# Substitutions in a nanobody designed against stage V sporulation protein S

The starting design is a 119-residue nanobody that sits against stage V sporulation protein S from Erysipelotrichales, using all three complementarity-determining regions (CDRs) and part of its framework.

Target sequence: MKNGNKVMKITKGVIRTEEGIQDIPAYVTKCSSSLMHFLEEGSTVTIKAMGNRAIANTMKTIARAGKLLETENKILEISTPVFILEKIADTDSELAVFNINVSVR

Starting design: QVKLQESGGGLVQPGGSLRLSCASSVPIDFFDVMGWYRQAPGKQRELVAGINDLDDTSYADSVKGRFTISRDDAKNTVFLQMNSLTTEDTAVYYCNADVEWGGRDYDYWGQGTQVTVSS

Backbone model:
């Protein structure tokens, strides 16, 4: 590895409109492009996600990046995903945040 | 606790400009999406503008081309630049943020800041 570690947050990928909260169609593609940029720099990446839809988008993002790396004869590695308890700002509440590490072999 | 605080409202003449700020007590990358709503007397609260984690933006038709939403993560702040104001823009403006955690969506609202457009 040539560089250090980068942290990415991936969300449920929405925007507010007059019709309510709507999905952004290209969200996973944009996240995959960002992930590829860091991996091509030689960075390892920790992806963090809160909530079910953000986790789904994380896995889709990783799968898309993995497919792109295969065309370059590179192998994407992932860690065992974990939930880490993180404090919500200045509250006594904690929430489980999904973490997965991603790198190129 | 998560807190949103608006500022920058006031009295302005038609054709004038104002910039609203919404300061967050937590890093704004905690939220999935943030935005501005407004409510005029006797009317329902309506969307003004929204912004997400990738800086995708959205606007109500009535403000397109006149208002610009932006964010500054280093300042934990979302802004609304309002240009070419008319009396129809008179309202209380509210900052809003939404996040999913624990399998549920949570909305947070500021207390609002008054914008008055009058000769």
């Amino acid at each position: 590895m040539k560089n250090g570690n980068k942290v990415m947050k991936i969300t449920k990928g929405v925007i507010r409109t007059e019709e309510g909260i709507q999905d952004i169609p290209a969200y996973v593609t944009k996240c995959s492009s960002s992930l590829m940029h860091f991996l091509e720099e030689g960075s390892t990446v920790t992806i963090k996600a809160m909530g079910n839809r953000a986790i789904a988008n994380t896995m889709k993002t990783i799968a898309r990046a993995g497919k792109l790396l295969e065309t370059e004869n590179k192998i994407l590695e992932i860690s065992t995903p974990v939930f880490i308890l993180e404090k919500i700002a200045d509250t006594d509440s904690e929430l489980a945040v999904f973490n997965i590490n991603v790198s190129v072999r | 606790q998560v807190k949103l605080q608006e500022s920058g409202g006031g009295l302005v003449q038609p054709g004038g400009s104002l910039r609203l700020s919404c300061a967050s007590s937590v890093p704004i990358d905690f939220f999935d999406v943030m935005g501005w709503y407004r409510q005029a007397p006797g009317k329902q609260r309506e969307l003004v503008a929204g912004i997400n984690d990738l800086d995708d933006t959205s606007y109500a038709d009535s403000v397109k081309g006149r208002f610009t939403i932006s964010r500054d993560d280093a300042k934990n702040t979302v802004f609304l630049q309002m240009n070419s104001l008319t009396t129809e823009d008179t309202a209380v403006y509210y900052c809003n943020a939404d996040v999913e955690w624990g399998g549920r969506d949570y909305d947070y609202w500021g207390q609002g800041t008054q914008v008055t457009v009058s000769s």

Residues are numbered sequentially along each chain, not by an antibody scheme. The binder's CDR1 and CDR3 cover a nonpolar patch formed by target Met50, Ile88 and Leu95. CDR2 lies along the target strand from Val14 to Arg16 and reaches the helix bearing Tyr27 and Lys30. Binder aspartates pair with target Lys12, Arg16 and Lys30.

None of these binders has been made or tested; all structures and binding effects are predictions. Each mutant is compared with its parent, the best design so far.

## Proline in place of Val26, tyrosine in place of Trp101

Binder Val26 in CDR1 rests on target Ala89, and Trp101 in CDR3 on target Leu95. With both substitutions, binding is expected to increase. Pro26 now meets target Ile88, while Tyr101 spans target Met50 and Leu95. The pair probably fits the nonpolar patch better, though neither can be credited alone. This mutant becomes the parent.

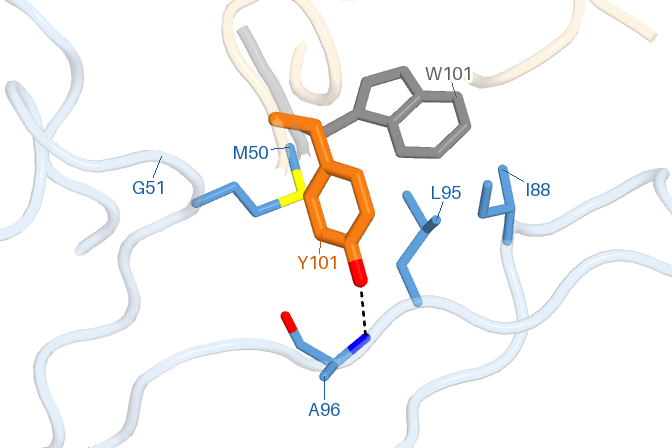
Tyrosine (orange) in place of Trp101 (gray), with target Met50, Ile88 and Leu95 (blue). Here and below, any dashes link polar atoms that lie close in one sampled model; the description keeps to bonds found in a majority of the models.

## Leucine in place of Phe31 and of Ile51

Binder Phe31 only grazes target Lys9, as Ile51 does target Ile15. Relative to the parent, the leucines are predicted to weaken association greatly. Leu31 still grazes Lys9, Leu51 has no lasting contact, and packing on target Ile24, Ile88 and Ala89 disappears. The original residues may support the loops from within.

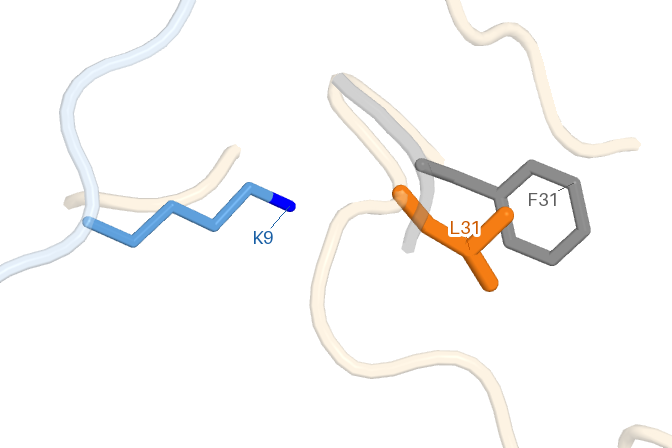
Leucine in place of Phe31, with target Lys9.

## Glutamine in place of Ser58, aspartate in place of Asn96

Both binder residues hydrogen-bond to target Arg16, Ser58 to its backbone. So edited, the binder is expected to bind less strongly. Asp96 forms a salt bridge to Arg16, while Gln58 lies against target Arg16 and Thr17 without the backbone bond. Another charge may add little, since binder Asp98 and Asp107 already pair with this arginine.

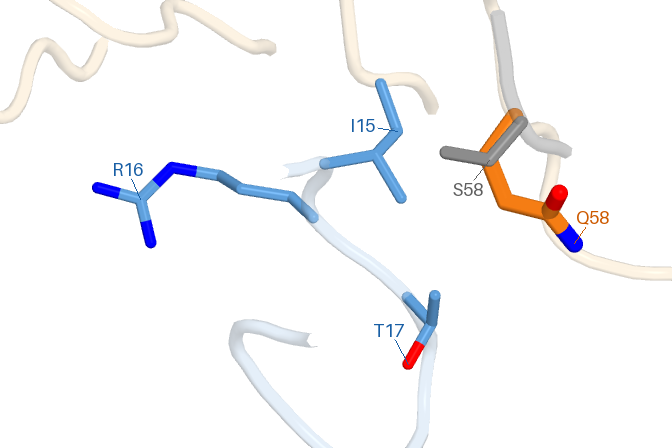
Glutamine in place of Ser58, with target Ile15, Arg16 and Thr17.

## Serine in place of Asp53, glycine in place of Asp98

Binder Asp53 hydrogen-bonds to target Thr11 and Tyr27, and Asp98 forms salt bridges with target Lys12 and Arg16. Once both are replaced, the modelled interaction is severely undermined. Ser53 merely brushes Thr11, Gly98 hardly reaches Arg16, and binder Asp32 loses its bridge to Lys12. Removing two carboxylates probably unravels a wider polar network.

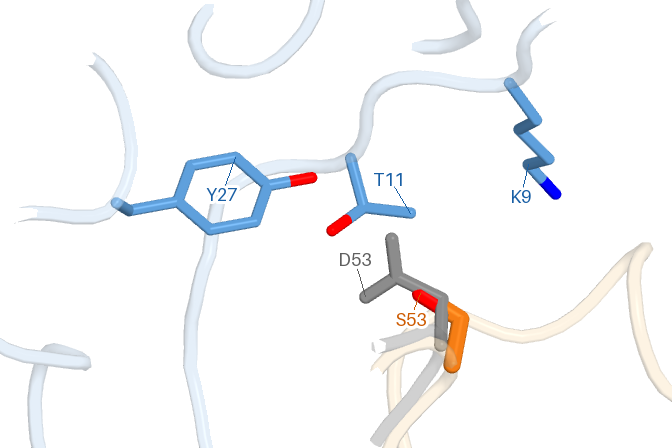
Serine in place of Asp53, with target Thr11 and Tyr27.

## Proline in place of Leu54, glycine in place of Asp56

In CDR2, Leu54 lies against target Tyr27 and Lys30, while Asp56 touches target Ile24 and pairs with Lys30. Predicted binding after these substitutions is far worse than the parent's. Both new residues make only glancing contacts, and binder Asp53 lets go of target Thr11. Lost side chains and altered backbone preferences likely loosen CDR2 from the helix.

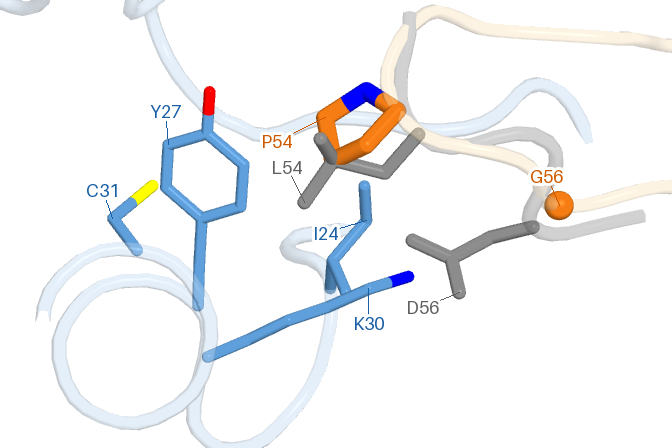
Proline and glycine in place of Leu54 and Asp56, with target Ile24, Tyr27 and Lys30.

## Proline in place of Asp29, tyrosine in place of Gly103

Binder Asp29 makes a backbone hydrogen bond with target Lys9, and Gly103 skims target Asn52. For this mutant, binding is expected to fall sharply. Pro29 keeps the bond and reaches target Leu95, while Tyr103 adds little. Binder Phe30, however, loses its bond to Lys9 and its packing on target Ile88 and Leu95, suggesting that proline displaces its neighbor.

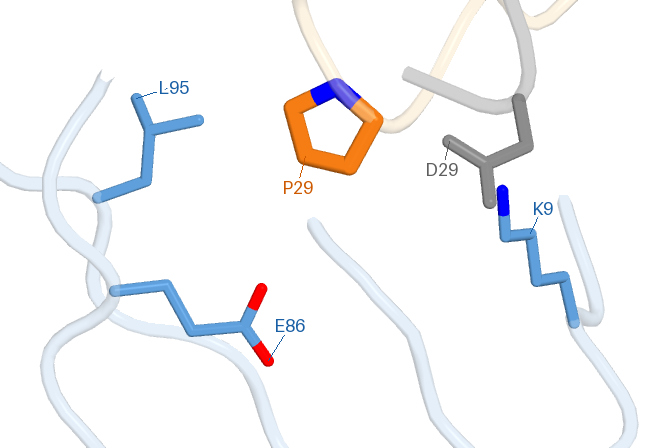
Proline in place of Asp29, with target Lys9, Glu86 and Leu95 and the parent laid onto the new pose.

## Aspartate in place of Phe31, serine in place of Asp53

Binder Phe31 lightly touches target Lys9, and Asp53 bonds to target Thr11 and Tyr27. Against the parent, these substitutions greatly weaken the predicted association. The mutant cannot be placed reliably on the target, so no contacts are available to explain the result.

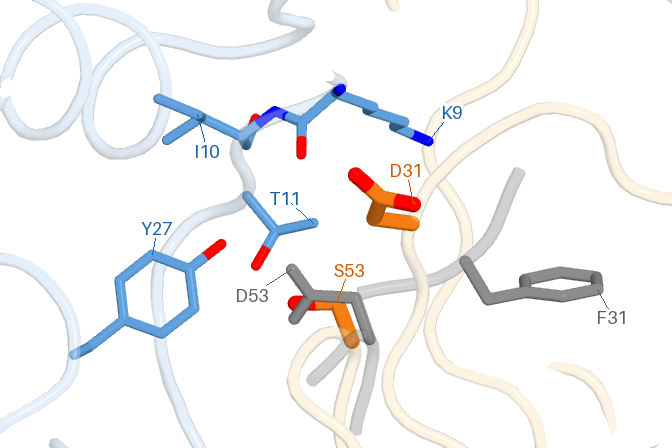
Aspartate and serine in place of Phe31 and Asp53, laid onto the parent's pose, with target Lys9, Thr11 and Tyr27.

## Tyrosine in place of Pro26, glutamate in place of Val99

Binder Pro26 rests on target Ile88, and Val99 just reaches target Lys12 and Met50. With these substitutions, the binder is predicted to bind much less strongly. Tyr26 covers target Met50, Ile88 and Leu95, but binder Asp29 and Phe30 lose their backbone bonds to target Lys9. The large ring may shift CDR1, and Glu99, skirting Met50 and Leu95, may put a charge in unwelcome nonpolar surroundings.

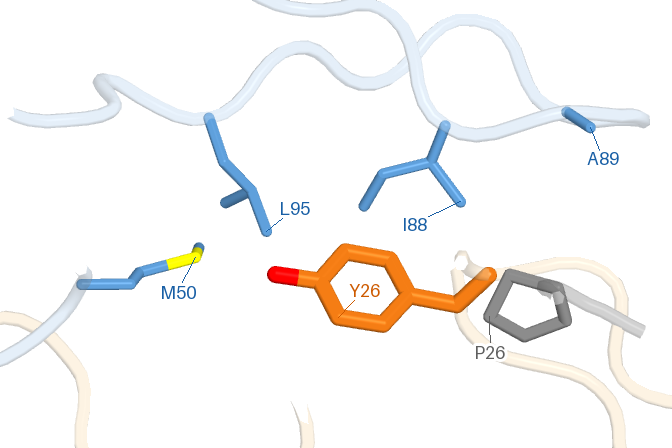
Tyrosine in place of Pro26, with target Met50, Ile88 and Leu95.

## Asparagine in place of Ile51, proline in place of Leu54

Binder Ile51 grazes target Ile15, and Leu54 leans on target Tyr27 and Lys30. Once these substitutions are made, the computed interaction is badly undermined. Neither new residue holds a contact, and binder Asp32 no longer pairs with target Lys12. Despite a few new contacts elsewhere, losing both hydrophobic side chains probably unseats CDR2.

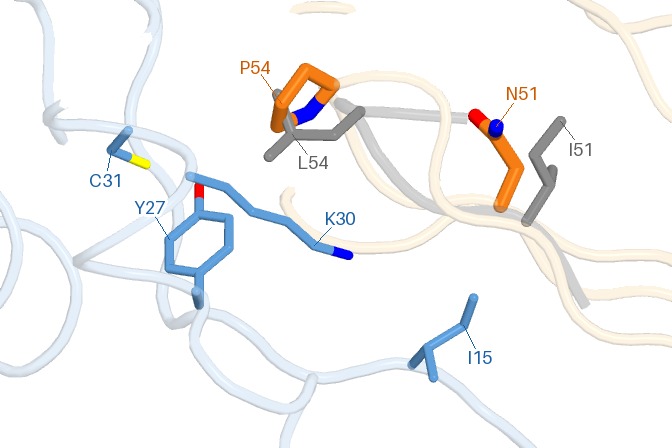
Asparagine and proline in place of Ile51 and Leu54, with target Ile15, Tyr27 and Lys30.

## Asparagine in place of Asp56, methionine in place of Tyr101

Binder Asp56 touches target Ile24 and pairs with target Lys30, while Tyr101 covers target Met50 and Leu95. The mutant's predicted binding is worse than the parent's. Neutral Asn56 keeps Ile24 but loses the salt bridge. Met101 retains only Leu95, which binder Phe30 gives up. Either the missing charge or the thinner packing could be responsible.

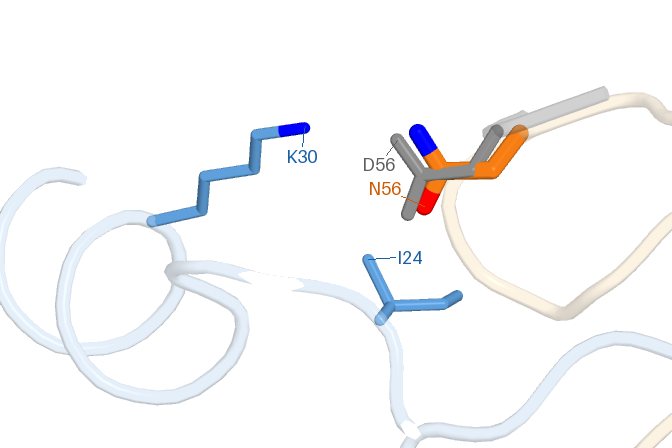
Asparagine in place of Asp56, with target Ile24 and Lys30.

## Threonine in place of Asp53 and of Glu100

Binder Asp53 bonds to target Thr11 and Tyr27. Glu100 in CDR3 rests on target Gly51, bonds to the backbone of target Asn52 and pairs with target Arg53. With two threonines, binding is expected to drop steeply. Thr53 makes only faint contacts, and Thr100 bonds to target Lys12 instead. Threonine is uncharged and probably too short to stand in for glutamate.

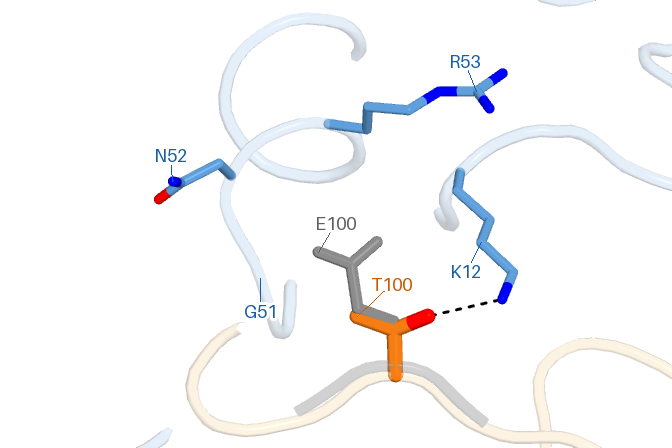
Threonine in place of Glu100, with target Lys12, Asn52 and Arg53.

## Methionine in place of Asp53, glutamine in place of Glu100

The same two binder carboxylates engage target Thr11 and Tyr27, and target Gly51 through Arg53. Relative to the parent, these replacements are predicted to weaken association greatly. No dependable pose emerges to show why, though both remove a negative charge facing a basic surface.

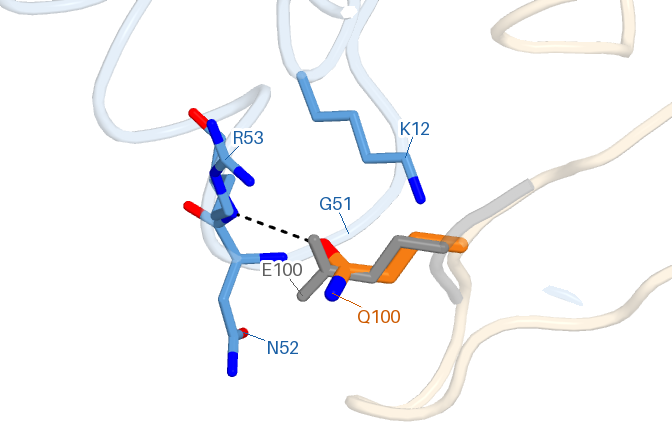
Glutamine in place of Glu100, with target Lys12, Asn52 and Arg53.

## Tyrosine in place of Asp56, glutamate in place of Asp105

Binder Asp56 pairs with target Lys30 beside Ile24, and binder Asp105 with target Lys12. Altered this way, the binder is expected to bind far less strongly. Tyr56 lies on Ile24 and Lys30 without a salt bridge, while Glu105 bridges Lys12 and target Arg53. The lost Lys30 pairing is a plausible cause, since every Asp56 mutant shares it.

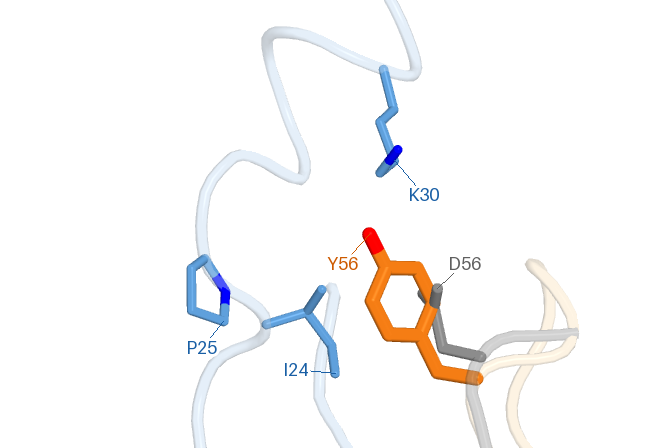
Tyrosine in place of Asp56, with target Ile24, Pro25 and Lys30.

## Valine in place of Asp53, alanine in place of Leu54

Together these CDR2 neighbors hold target Thr11, Tyr27 and Lys30. Once both are replaced, the predicted interaction is severely undermined. Val53 touches Thr11, but its side chain cannot hydrogen-bond, and Ala54 makes no stable contact. Small nonpolar residues apparently supply neither the polarity nor the reach this site needs.

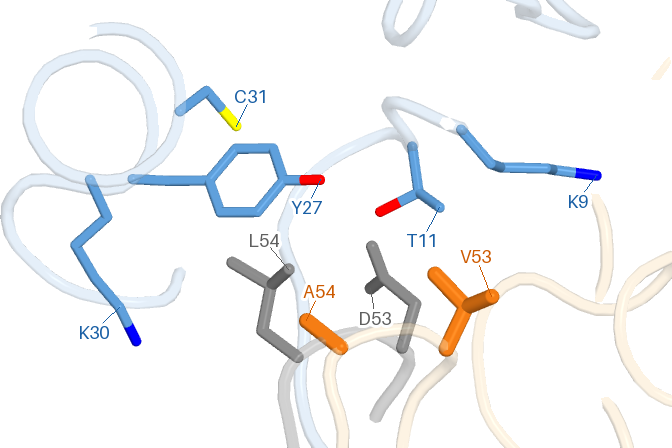
Valine and alanine in place of Asp53 and Leu54, with target Thr11, Tyr27 and Lys30.

## Tryptophan in place of Met34, aspartate in place of Gly103

Binder Met34 has no persistent target contact, and Gly103 skims target Asn52. Predicted binding after these substitutions is better than the parent's. Trp34 only brushes target Arg16, as Asp103 does Asn52. Elsewhere, binder Asp32 gains a salt bridge to target Lys9, Asp61 a backbone bond to target Glu18, and Glu100 packing on target Lys12.

The benefit seems indirect: tryptophan may brace the loops, or aspartate may complement the positive surface. This mutant becomes the parent.

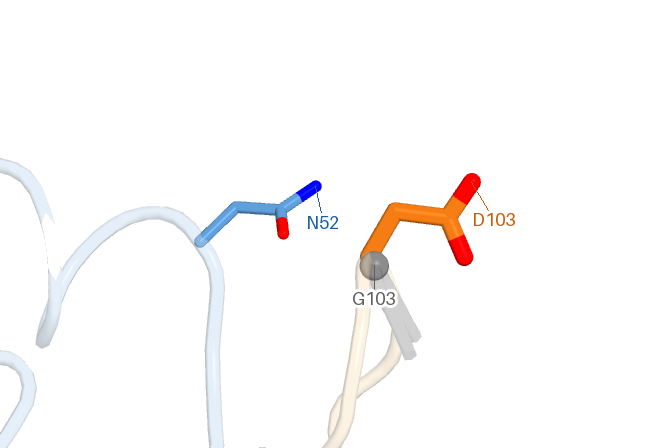
Aspartate in place of Gly103, with target Asn52.

## Leucine in place of Phe31, isoleucine in place of Val99

In the new parent, Phe31 makes a backbone bond with target Lys9, and Val99 grazes target Lys12 and Met50. For this mutant, binding is expected to decrease. Ile99 settles on Met50, but Leu31 loses contact, and binder Phe30 gives up its Lys9 bond and its packing on target Ile88 and Leu95. Again, the Phe31 ring appears to organize CDR1.

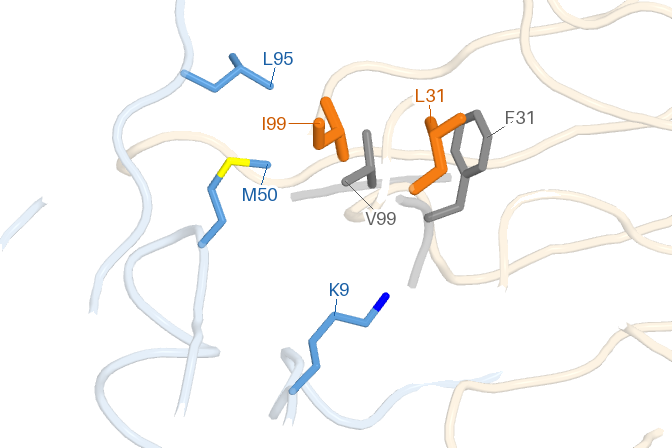
Leucine and isoleucine in place of Phe31 and Val99, with target Lys9, Met50 and Leu95.

## Lysine in place of Pro27, leucine in place of Thr57

Binder Pro27 rests on target Ala89, and Thr57 lightly touches target Ile15. Compared with the parent, these substitutions weaken the modelled association. Lys27 scarcely meets Ala89, Leu57 stays marginal, and binder Gly102 loses a backbone bond to target Met50. Proline's rigid ring may seat CDR1 better than flexible lysine does.

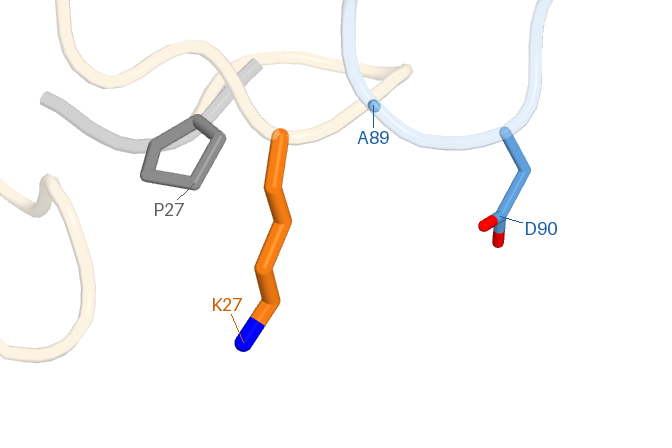
Lysine in place of Pro27, with target Ala89 and Asp90.

## Glutamine in place of Pro27, tyrosine in place of Glu100

Binder Pro27 touches target Ala89, while Glu100 pairs with target Arg53 and bonds to the backbone of target Asn52, Arg53 and Ala54. So edited, the binder is predicted to bind much less strongly. Gln27 loses contact. Tyr100 still packs against the target, but keeps only the Arg53 backbone bond and no salt bridge. A carboxylate probably caps the start of this target helix better than a hydroxyl can. The parent is retained.

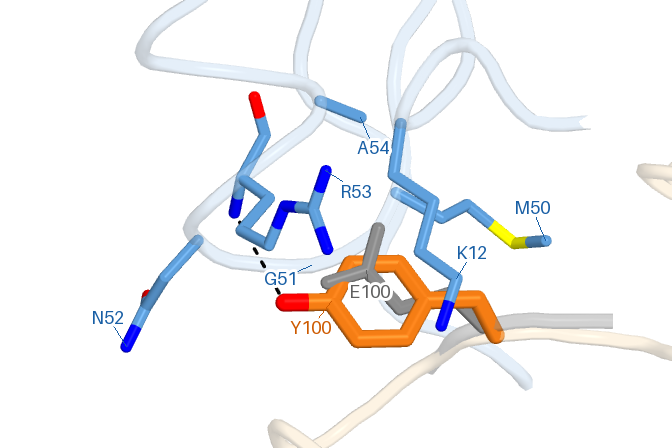
Tyrosine in place of Glu100, with target Asn52, Arg53 and Ala54.

## The final design and what the target favors

The best design overall is: QVKLQESGGGLVQPGGSLRLSCASSPPIDFFDVWGWYRQAPGKQRELVAGINDLDDTSYADSVKGRFTISRDDAKNTVFLQMNSLTTEDTAVYYCNADVEYGDRDYDYWGQGTQVTVSS

It carries proline in place of Val26, tryptophan in place of Met34, tyrosine in place of Trp101 and aspartate in place of Gly103. Its interface is modelled with confidence, and its predicted binding is far better than that of the starting design.

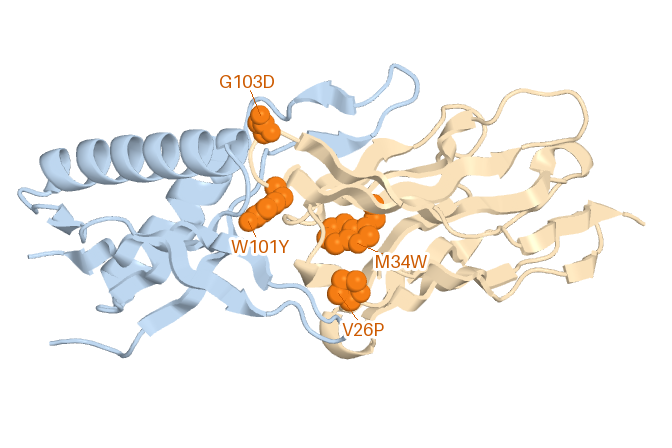
The final complex, with the target pale blue, the binder pale orange and the side chains that differ from the start as orange spheres.

Because every mutant carries two substitutions, preferences at single positions are inferences. The predictions favor an acidic binder face: Asp53 for target Thr11 and Tyr27, Asp56 for target Lys30, and Glu100 for the target helix beginning at Asn52. Binder aspartates at 32, 98, 105 and 107 complement target Lys9, Lys12, Arg16 and Arg53, while small, polar Ser58 suits the backbone of the target strand.

They also favor well-fitted nonpolar packing, with binder Leu54 against target Tyr27 and Lys30, and binder Pro26, Pro27, Phe30 and Tyr101 over target Met50, Ile88, Ala89 and Leu95. Bulky hydrophobic residues at binder positions 31, 34 and 51 may support the loops despite little direct contact.

The predictions disfavor neutralizing the interface carboxylates, shortening Leu54, and adding bulk or charge at the expense of backbone hydrogen bonds with target Lys9 and Arg16.